The site on this target poses a mixed chemical problem. Its centre is a helical surface crowded with aromatic and greasy side chains, Y62, Y63, M65, L55 and L66, which rewards close, water-excluding contact. Around that centre lie polar and charged groups: the acids E59 and E61, the hydroxyls of Y31 and S58, and the base K68 in a neighbouring loop. A binder must cover the first kind of surface without leaving the second unanswered.

The target is the large ribosomal subunit protein eL30, a eukaryotic ribosomal protein. Every structure and binding effect described here was computed; none was measured at the bench.

Target sequence: MVATKKTKKSLESINSRLQLVMKSGKYVLGYKQTLKMIRHGKVKLVILANNCPALRKSEVEYYAMLAKTGVHHYSGNNIELGTACGKYYRVCTLAIIDPGDSDIIRNMPEQTGEK

The binder is a nanobody, a single antibody domain that makes contact mainly through three loops, CDR1 to CDR3. Residues are numbered sequentially along each chain, not by an antibody scheme.

Starting binder: QVQLQESGGGLVQAGGSLRLSCAASGSISDNIILGWYRQAPGKQRELVAVILGSKTGYADSVKGRFTISRDNAKNTVYLQMDSLRPEDTAVYYCNALDTSSPEYQYWGQGTQVTVSS

Co-folded model of the target and the binder:
């Protein structure tokens, strides 16, 4: 591979996997729809932007854990997550119902935590 | 309003057990989600156990080793931690969230758990 190791890892980032979900899978966007789908047991993975309000973050984490649904804390803010979803608006919370052709469930990139 | 106070932390050898308590001031109804978070040095705070009414949930890293419970008569939530490992070392925080009004969230001050090899 000619690209640097960091560049190669960035190309395999969660953003690429999310774009494939948007093209080939099923999902809902937004806090209310995410909670609804979690409670109905339909969600395979939840993604939260790094600036998700603390109260909403806690509520999503609680319901996801009760439903045994994984949560990924996206390293970018709600603008960056919205762009990664191919949207012209901010996305704070995203629920993946069906990953489609994406390997996002199997191959979650290692997350660098905010300190 | 609810105020939370954790206790029961300390130093323990790997394989040992600790029981954390979180005493609440004020009423805790069955509509309140109670949880234990932990934060290791240099890491983000993570949810490890949750209880809502009779329902419980656990992070994969602690499933089978930790048990969350509550005693409504004492307004207290517990985290029984068995088969402790060095990676369980963290400050443990109790959290309460009202399911009917999620803008009301309450945190305890934290209790240190240190697991030595």
């Amino acid at each position: 591979m000619v690209a640097t190791k960091k560049t190669k890892k960035s190309l395999e980032s969660i953003n690429s996997r999310l774009q494939l979900v948007m093209k080939s899978g099923k999902y809902v966007l937004g806090y209310k729809q995410t909670l609804k789908m979690i409670r109905h047991g339909k969600v395979k993975l939840v993604i939260l932007a790094n600036n998700c309000p603390a109260l909403r973050k806690s509520e999503v984490e609680y319901y996801a854990m009760l439903a045994k649904t994984g949560v990924h804390h996206y390293s970018g803010n709600n603008i960056e997550l919205g762009t990664a979803c191919g949207k012209y608006y901010r996305v704070c919370t995203l629920a993946i119902i069906d990953p489609g052709d994406s390997d996002i469930i199997r191959n979650m990139p290692e997350q660098t935590g905010e300190k | 309003q609810v105020q939370l106070q954790e206790s029961g932390g300390g130093l323990v050898q790997a394989g040992g057990s600790l029981r954390l308590s979180c005493a609440a001031s004020g009423s805790i109804s069955d509509n309140i989600i109670l949880g234990w978070y932990r934060q290791a040095p240099g890491k983000q705070r993570e949810l490890v156990a949750v209880i809502l009414g009779s329902k419980t949930g656990y992070a994969d890293s602690v499933k089978g080793r930790f048990t969350i419970s509550r005693d409504n008569a004492k307004n207290t939530v517990y985290l029984q931690m068995d088969s402790l490992r060095p990676e369980d070392t963290a400050v443990y925080y109790c959290n309460a969230l009202d399911t009917s009004s999620p803008e009301y969230q309450y945190w305890g001050q934290g209790t240190q758990v240190t697991v030595s090899s």

In the starting model, binder residues I33 (CDR1), V50 (CDR2) and L97 (CDR3) all lay against target Y62. V50 and L52 reached L66, Q105 hydrogen-bonded to S58, and framework Y37 hydrogen-bonded to E61.

## Trial 1: K55R and P102E

K55, in CDR2, made only slight contact with target L66. P102, in CDR3, rested against target E59. The paired mutations were predicted to make the binder stickier toward the target, and the double mutant became the current lead. R55 now lay firmly against L66, while E102 had no steady contact. Arginine's larger side chain may have helped at position 55, but the pair was not separated. The neighbouring binder residue E103 now sat near target E59, acid facing acid.

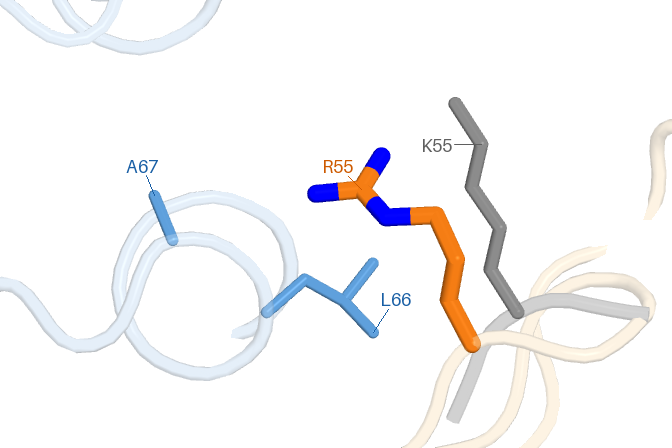
K55R beside target residues L66 and A67, with the old side chain in gray, the new one in orange and the target in blue. Each close-up shows one of several predicted models, with close polar atoms joined by dashes; some don't hold up in repeat predictions, and the text doesn't count them.

## Trial 2: E103R

E103, in CDR3, hydrogen-bonded to target Y31 but lay close to the like-charged E59. E103R was likely an improvement, according to the model, and it became the current lead. R103 kept the hydrogen bond to Y31, formed a salt bridge with E59 and packed against L55. As the only mutation, it can take the credit: replacing a repulsion with an attraction is the probable reason.

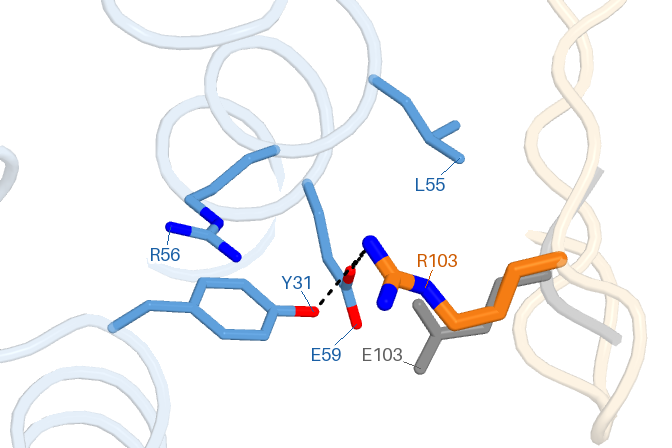
E103R beside target residues Y31, L55, R56 and E59.

## Trial 3: L97Y and Y104L

L97, in CDR3, packed against target L55, E59 and Y62. Y104, further along the same loop, made slight contact with L55. With both mutations in place, the binder was predicted to underperform the current lead, which was retained. Y97 kept its predecessor's contacts and added a hydrogen bond to E59, but L104 touched nothing steadily. Hydrogen bonds from binder residues G35 and N95 to Y62, and from Y37 to E61, disappeared. The new bond probably did not repay those losses.

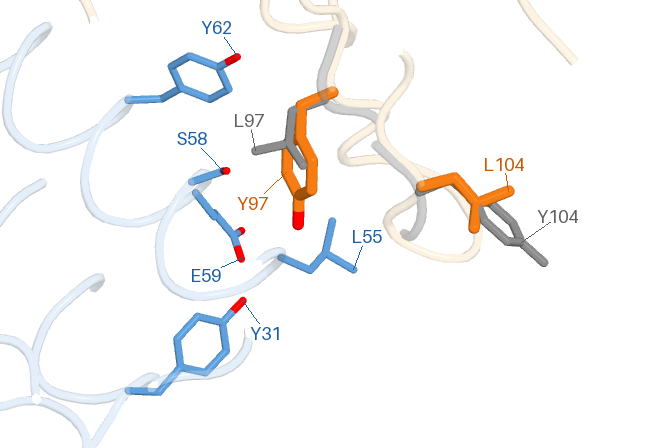
L97Y and Y104L beside target residues Y31, L55, S58, E59 and Y62.

## Trial 4: T56S and L97Q

T56, in CDR2, lightly touched target L66 and K68. L97 again offered its greasy side chain to L55, E59 and Y62. Predicted binding with this pair was far weaker than for the current lead, which stayed in place. Q97 packed against the same residues and S58, and its side chain hydrogen-bonded to the backbone of L55 and E59. S56 kept only a slight touch on L66. A polar amide may suit this partly greasy patch poorly, though T56S could have contributed.

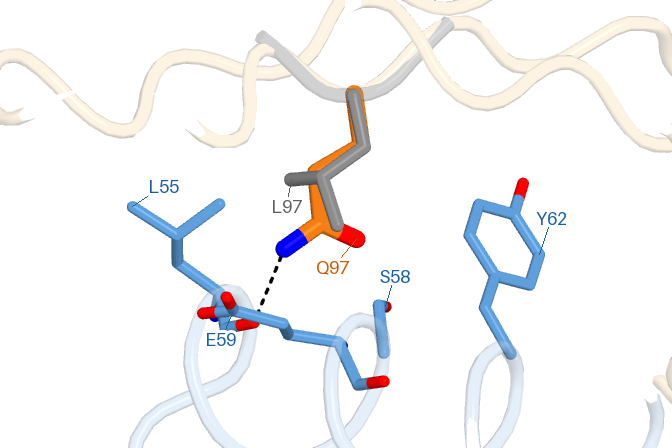
L97Q beside target residues L55, S58, E59 and Y62.

## Trial 5: Y58F and L97N

Y58, at the far end of CDR2, grazed target M65, while L97 held its place over L55, E59 and Y62. The two mutations were predicted to leave the binder less sticky toward the target, so the current lead stood. F58 grazed M65 as before. N97 still met E59 and Y62 but no longer reached L55. Asparagine's smaller, more polar side chain is a plausible cause, although the mutations were tested together.

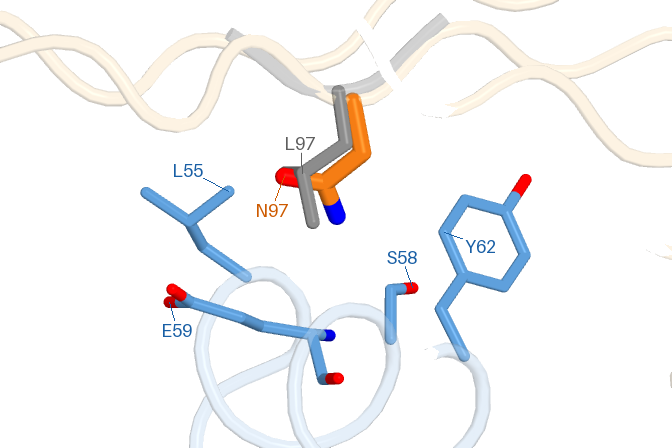
L97N beside target residues L55, S58, E59 and Y62.

## Trial 6: A96S, T99G and Y104F

All three positions are in CDR3, and all made light contact: A96 with target Y62, T99 with E59 and Y63, and Y104 with L55. The trio was likely a setback by the model's estimate, and the current lead was kept. S96 still brushed Y62, but G99 and F104 lost their steady contacts. Glycine has no side chain with which to replace threonine's touch; beyond that, the three effects cannot be told apart.

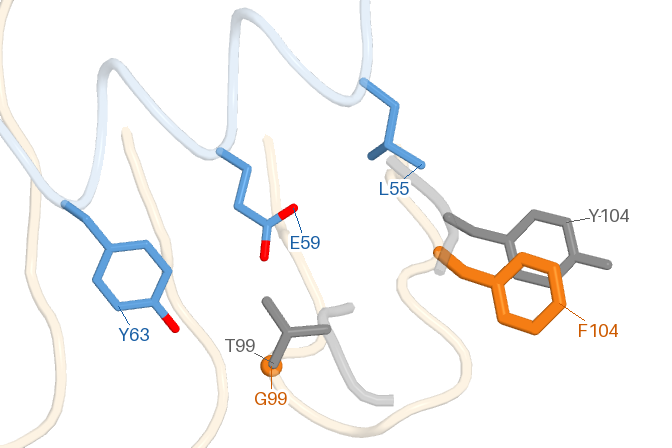
T99G and Y104F beside target residues L55, E59 and Y63.

## Trial 7: L97F

This mutation put an aromatic ring where L97 had packed against target L55, E59 and Y62. With F97 in place, the binder was predicted to match the current lead, and the lead was not replaced. F97 packed against the same three residues, while the backbone hydrogen bond from binder G35 to Y62 was lost. Both side chains are greasy enough to cover this patch, which may explain the even result.

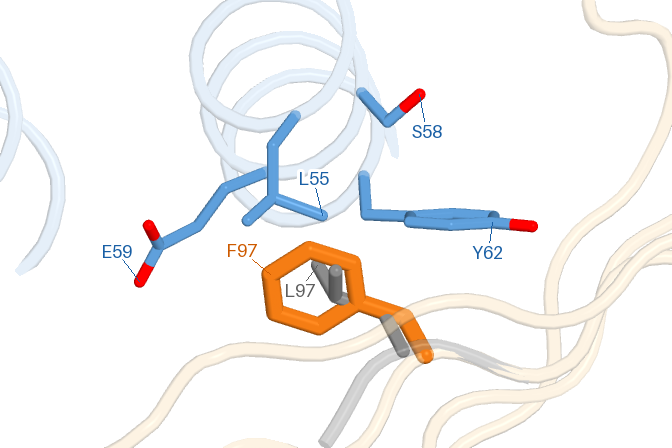
L97F beside target residues L55, S58, E59 and Y62.

## Trial 8: I33R, L97F and Y104S

I33, in CDR1, packed against target Y62 and Y63; L97 covered L55, E59 and Y62; Y104 only skimmed L55. With all three mutations in place, binding was predicted to be stronger than for the current lead, and this triple mutant took over that role. R33 still packed against Y62 and now hydrogen-bonded to Y63. F97 extended its packing to Y63, and S104 still skimmed L55. Binder I51 gained a backbone hydrogen bond to Y62, although framework Y37 and L47 lost their packing there. Because L97F alone had made no difference, the gain probably needed I33R, Y104S or the combination.

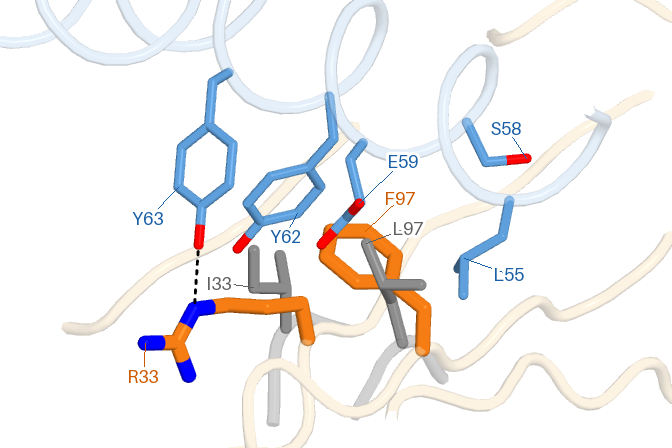
I33R and L97F beside target residues L55, S58, E59, Y62 and Y63.

## Trial 9: R55V and S104Y

R55 packed against target L66, and S104 made slight contact with L55. The two mutations were predicted to make the binder much less sticky toward the target; the current lead remained. The model gave no dependable placement for this variant, so its contacts cannot be read. Valine is shorter than arginine and uncharged, which may have cost contact at L66, but S104Y is an equally open suspect.

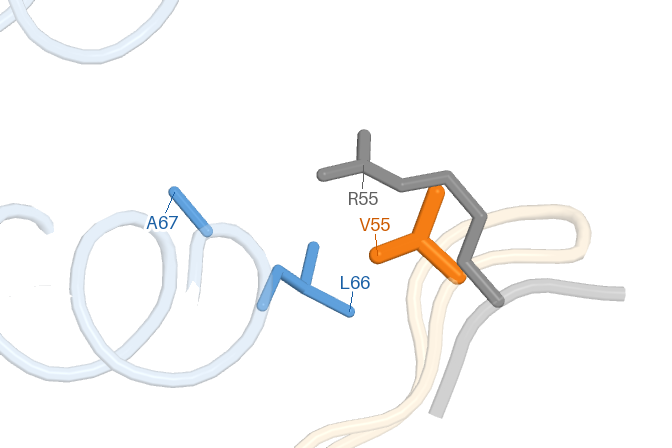
R55V, laid onto the earlier design's pose, beside target residues L66 and A67.

## Trial 10: L34P and R55Q

L34, in CDR1, lightly touched target Y62, and R55 packed against L66. Together the mutations were likely a severe setback, on the model's reckoning, and the current lead was unchanged. Again no binding arrangement could be trusted. Proline restricts the backbone and may have disturbed CDR1, but R55Q also removed a charge, and the two effects were not separated.

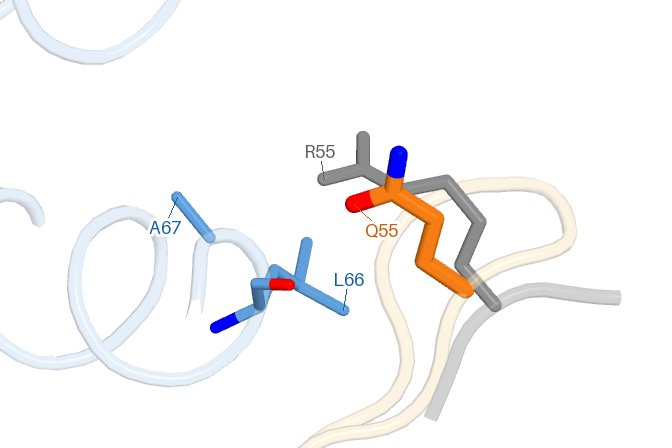
R55Q, laid onto the earlier design's pose, beside target residues L66 and A67.

## Trial 11: L52I and F97Y

L52, in CDR2, packed against target L66; F97 spanned L55, E59, Y62 and Y63. The double mutant was predicted to underperform the current lead by a wide margin, and the lead was kept. I52 held L66 and added Y63, whereas Y97 lost Y63. Backbone hydrogen bonds from binder I51 to Y62 and T56 to K68 vanished, while G35 and Y37 gained others. These mixed contact changes do not clearly account for so large a drop.

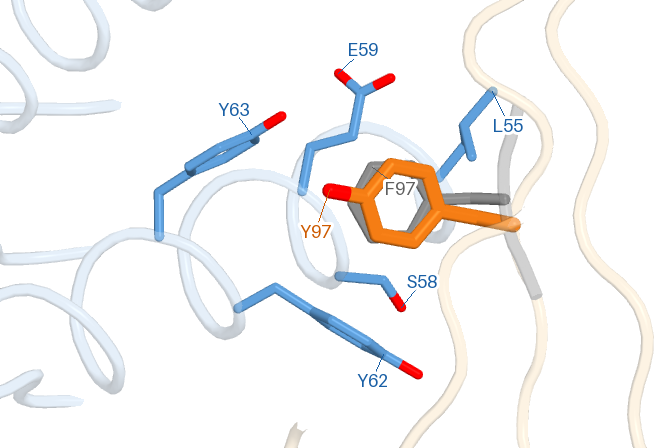
F97Y beside target residues L55, S58, E59, Y62 and Y63.

## Trial 12: I51Y, Y58R and R103Y

I51 met target Y62 through a backbone hydrogen bond, Y58 grazed M65, and R103 joined Y31 by a hydrogen bond and E59 by a salt bridge. With these three mutations, predicted binding was weaker than for the current lead, which held its position. Y51 kept the backbone bond and R58 still grazed M65. Y103 packed against L55 but lost both polar links. An uncharged tyrosine cannot replace the salt bridge, a likely part of the cost.

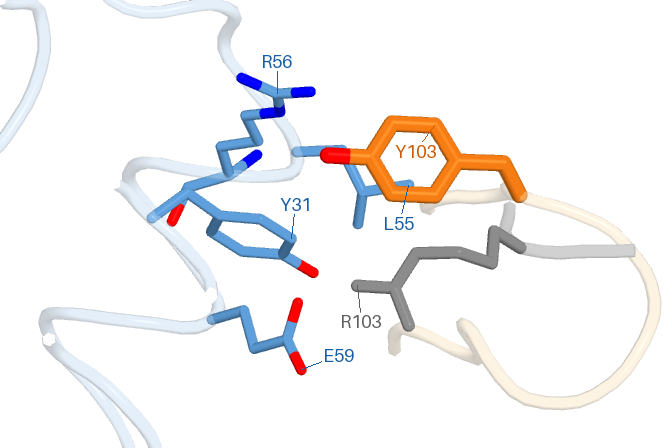
R103Y beside target residues Y31, L55, R56 and E59.

## Trial 13: T56R and S104G

T56 hydrogen-bonded to target K68 through its backbone, and S104 barely reached L55. The pair was predicted to leave the binder no more or less sticky toward the target, and the current lead was retained. R56 kept the backbone bond, and G104 kept the faint contact. Since the bond at position 56 does not use the side chain, the swap may have had little to disturb.

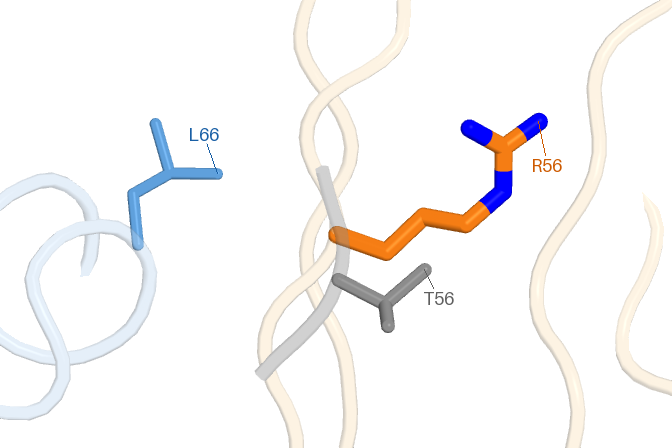
T56R beside target residue L66.

## Trial 14: R33K, R55K and G57S

R33 packed against target Y62 and hydrogen-bonded to Y63. R55 packed against L66, and G57, in CDR2, lightly touched M65, L66 and K68. The triple mutant was likely a major setback, as modelled, and the current lead stayed. No reliable pose emerged. Both lysines preserved positive charge, so charge alone may not be enough at these positions, but G57S could also have been responsible.

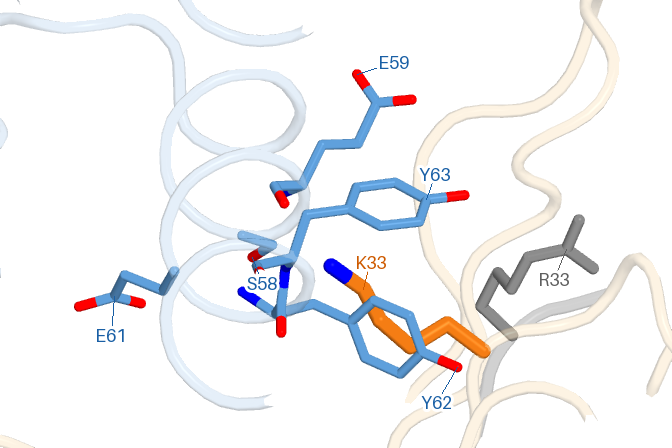
R33K, laid onto the earlier design's pose, beside target residues S58, E59, E61, Y62 and Y63.

## Trial 15: I51M and G57D

I51 contributed its backbone hydrogen bond to target Y62, and G57 lay lightly over M65, L66 and K68. The double mutant was predicted to fall far behind the current lead, which was kept. Its placement was too uncertain to interpret. Aspartate adds both bulk and charge where glycine had neither, a possible source of trouble beside M65 and L66.

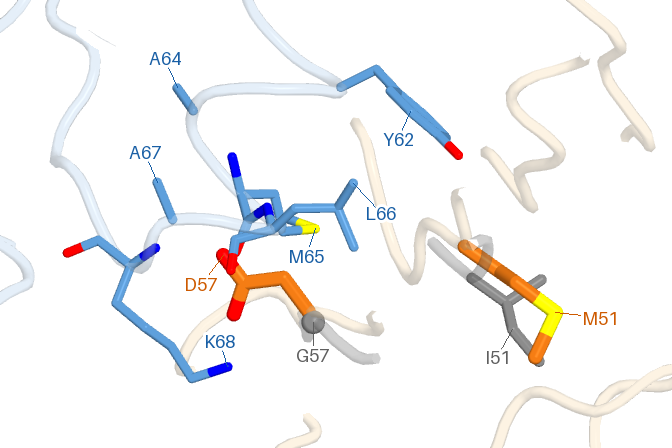
I51M and G57D, laid onto the earlier design's pose, beside target residues Y62, A64, M65, L66, A67 and K68.

## Trial 16: V50K

V50, in CDR2, packed against target Y62, M65 and L66. With lysine there instead, predicted binding was far weaker than for the current lead, which remained. The model found no dependable pose. This was a single mutation, so the loss belongs to it: a long, charged side chain probably fits badly where a compact, greasy one had met greasy neighbours.

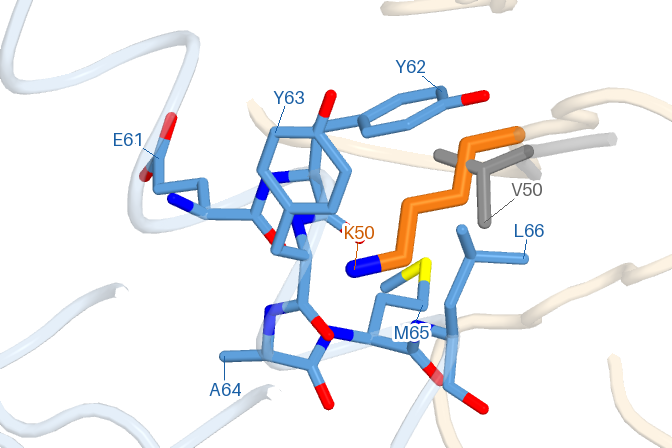
V50K, laid onto the earlier design's pose, beside target residues E61, Y62, Y63, A64, M65 and L66.

## Trial 17: R33Q, L34P and G57Y

R33 held target Y62 and Y63, L34 touched Y62 lightly, and G57 skimmed M65, L66 and K68. The trio was predicted to make the binder far less sticky toward the target, leaving the current lead in place. No pose was reliable. Lost charge, a stiffened backbone and added bulk are all possible causes, and this trial cannot rank them.

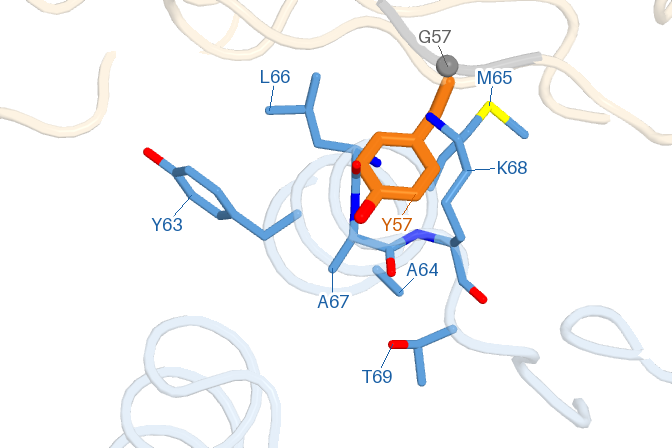
G57Y, laid onto the earlier design's pose, beside target residues Y63, A64, M65, L66, A67, K68 and T69.

## Trial 18: I51L, G57F and A59D

I51 kept its backbone bond to target Y62, G57 its light touch on M65, L66 and K68, and A59, at the end of CDR2, a light touch on M65. The combination was likely a serious setback, by prediction, and the current lead was untouched. Its pose, too, was unreliable. Phenylalanine's bulk at 57 or aspartate's charge near M65 could be to blame.

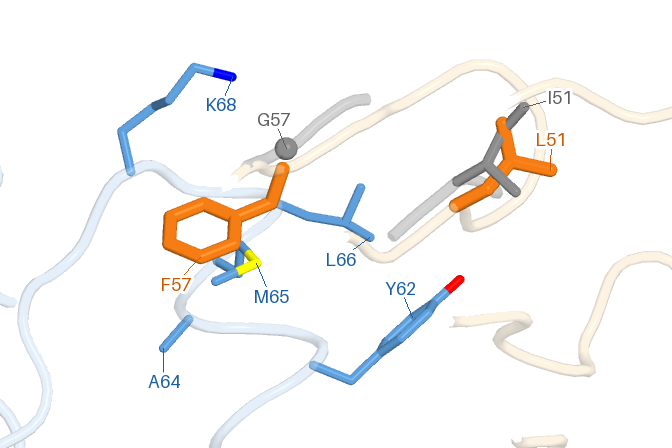
I51L and G57F, laid onto the earlier design's pose, beside target residues Y62, A64, M65, L66 and K68.

## Trial 19: L52H, F97L and R103Y

L52 packed against target L66, F97 covered L55, E59, Y62 and Y63, and R103 bound Y31 and E59. With all three replaced, the binder was predicted to underperform the current lead badly, and the lead stood. H52 only grazed L66, L97 kept just E59 and Y62, and Y103 made no steady contact. The broad loss of packing and of the salt bridge probably explains the result, without assigning shares.

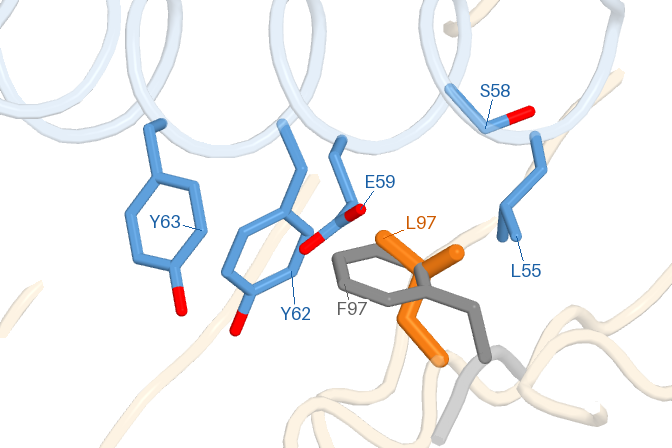
F97L beside target residues L55, S58, E59, Y62 and Y63.

## The final design

The best design overall was the triple mutant from trial 8, which also carried K55R, P102E and E103R from the earlier trials. It was predicted to bind far better than the starting binder, with moderate confidence in its modelled interface.

Final binder: QVQLQESGGGLVQAGGSLRLSCAASGSISDNIRLGWYRQAPGKQRELVAVILGSRTGYADSVKGRFTISRDNAKNTVYLQMDSLRPEDTAVYYCNAFDTSSERSQYWGQGTQVTVSS

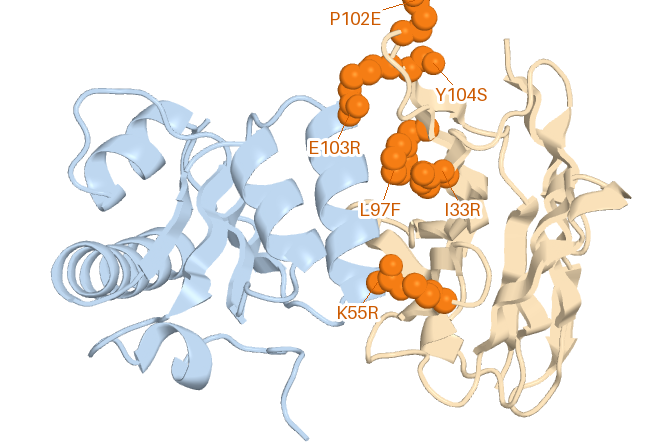
The whole final complex, with the target in pale blue, the binder in pale orange and the side chains that differ from the start as orange spheres.

## What this target wants from a binder

The predictions favor a greasy core with well-placed positive charge at its edge. The clearest lessons come from single mutations. Position 103 favors arginine, which can pair with target E59 and hydrogen-bond to Y31; both trials that put tyrosine there did worse, though in company. Position 50 favors a compact, greasy side chain against Y62, M65 and L66, and lysine should be avoided.

Position 97 favors a greasy side chain over L55, E59 and Y62. Leucine and phenylalanine were equal when swapped alone, while tyrosine, glutamine and asparagine appeared only in weaker combinations. At position 52, leucine packs against L66; isoleucine and histidine both came with large losses, again alongside other mutations.

Arginine at 33 and 55 belongs to the best design, reaching Y62 and Y63 from one position and L66 from the other. Its replacements all fell in poor combinations, so the preference is plausible, not proven. The same doubt applies to keeping glycine at 57 and avoiding proline at 34. Positions 51 and 56 contribute backbone hydrogen bonds, to Y62 and K68; arginine at 56 was tolerated, but changes at 51 came only with losses. Position 104 seems to matter little in itself, since serine and glycine served about equally in the final setting.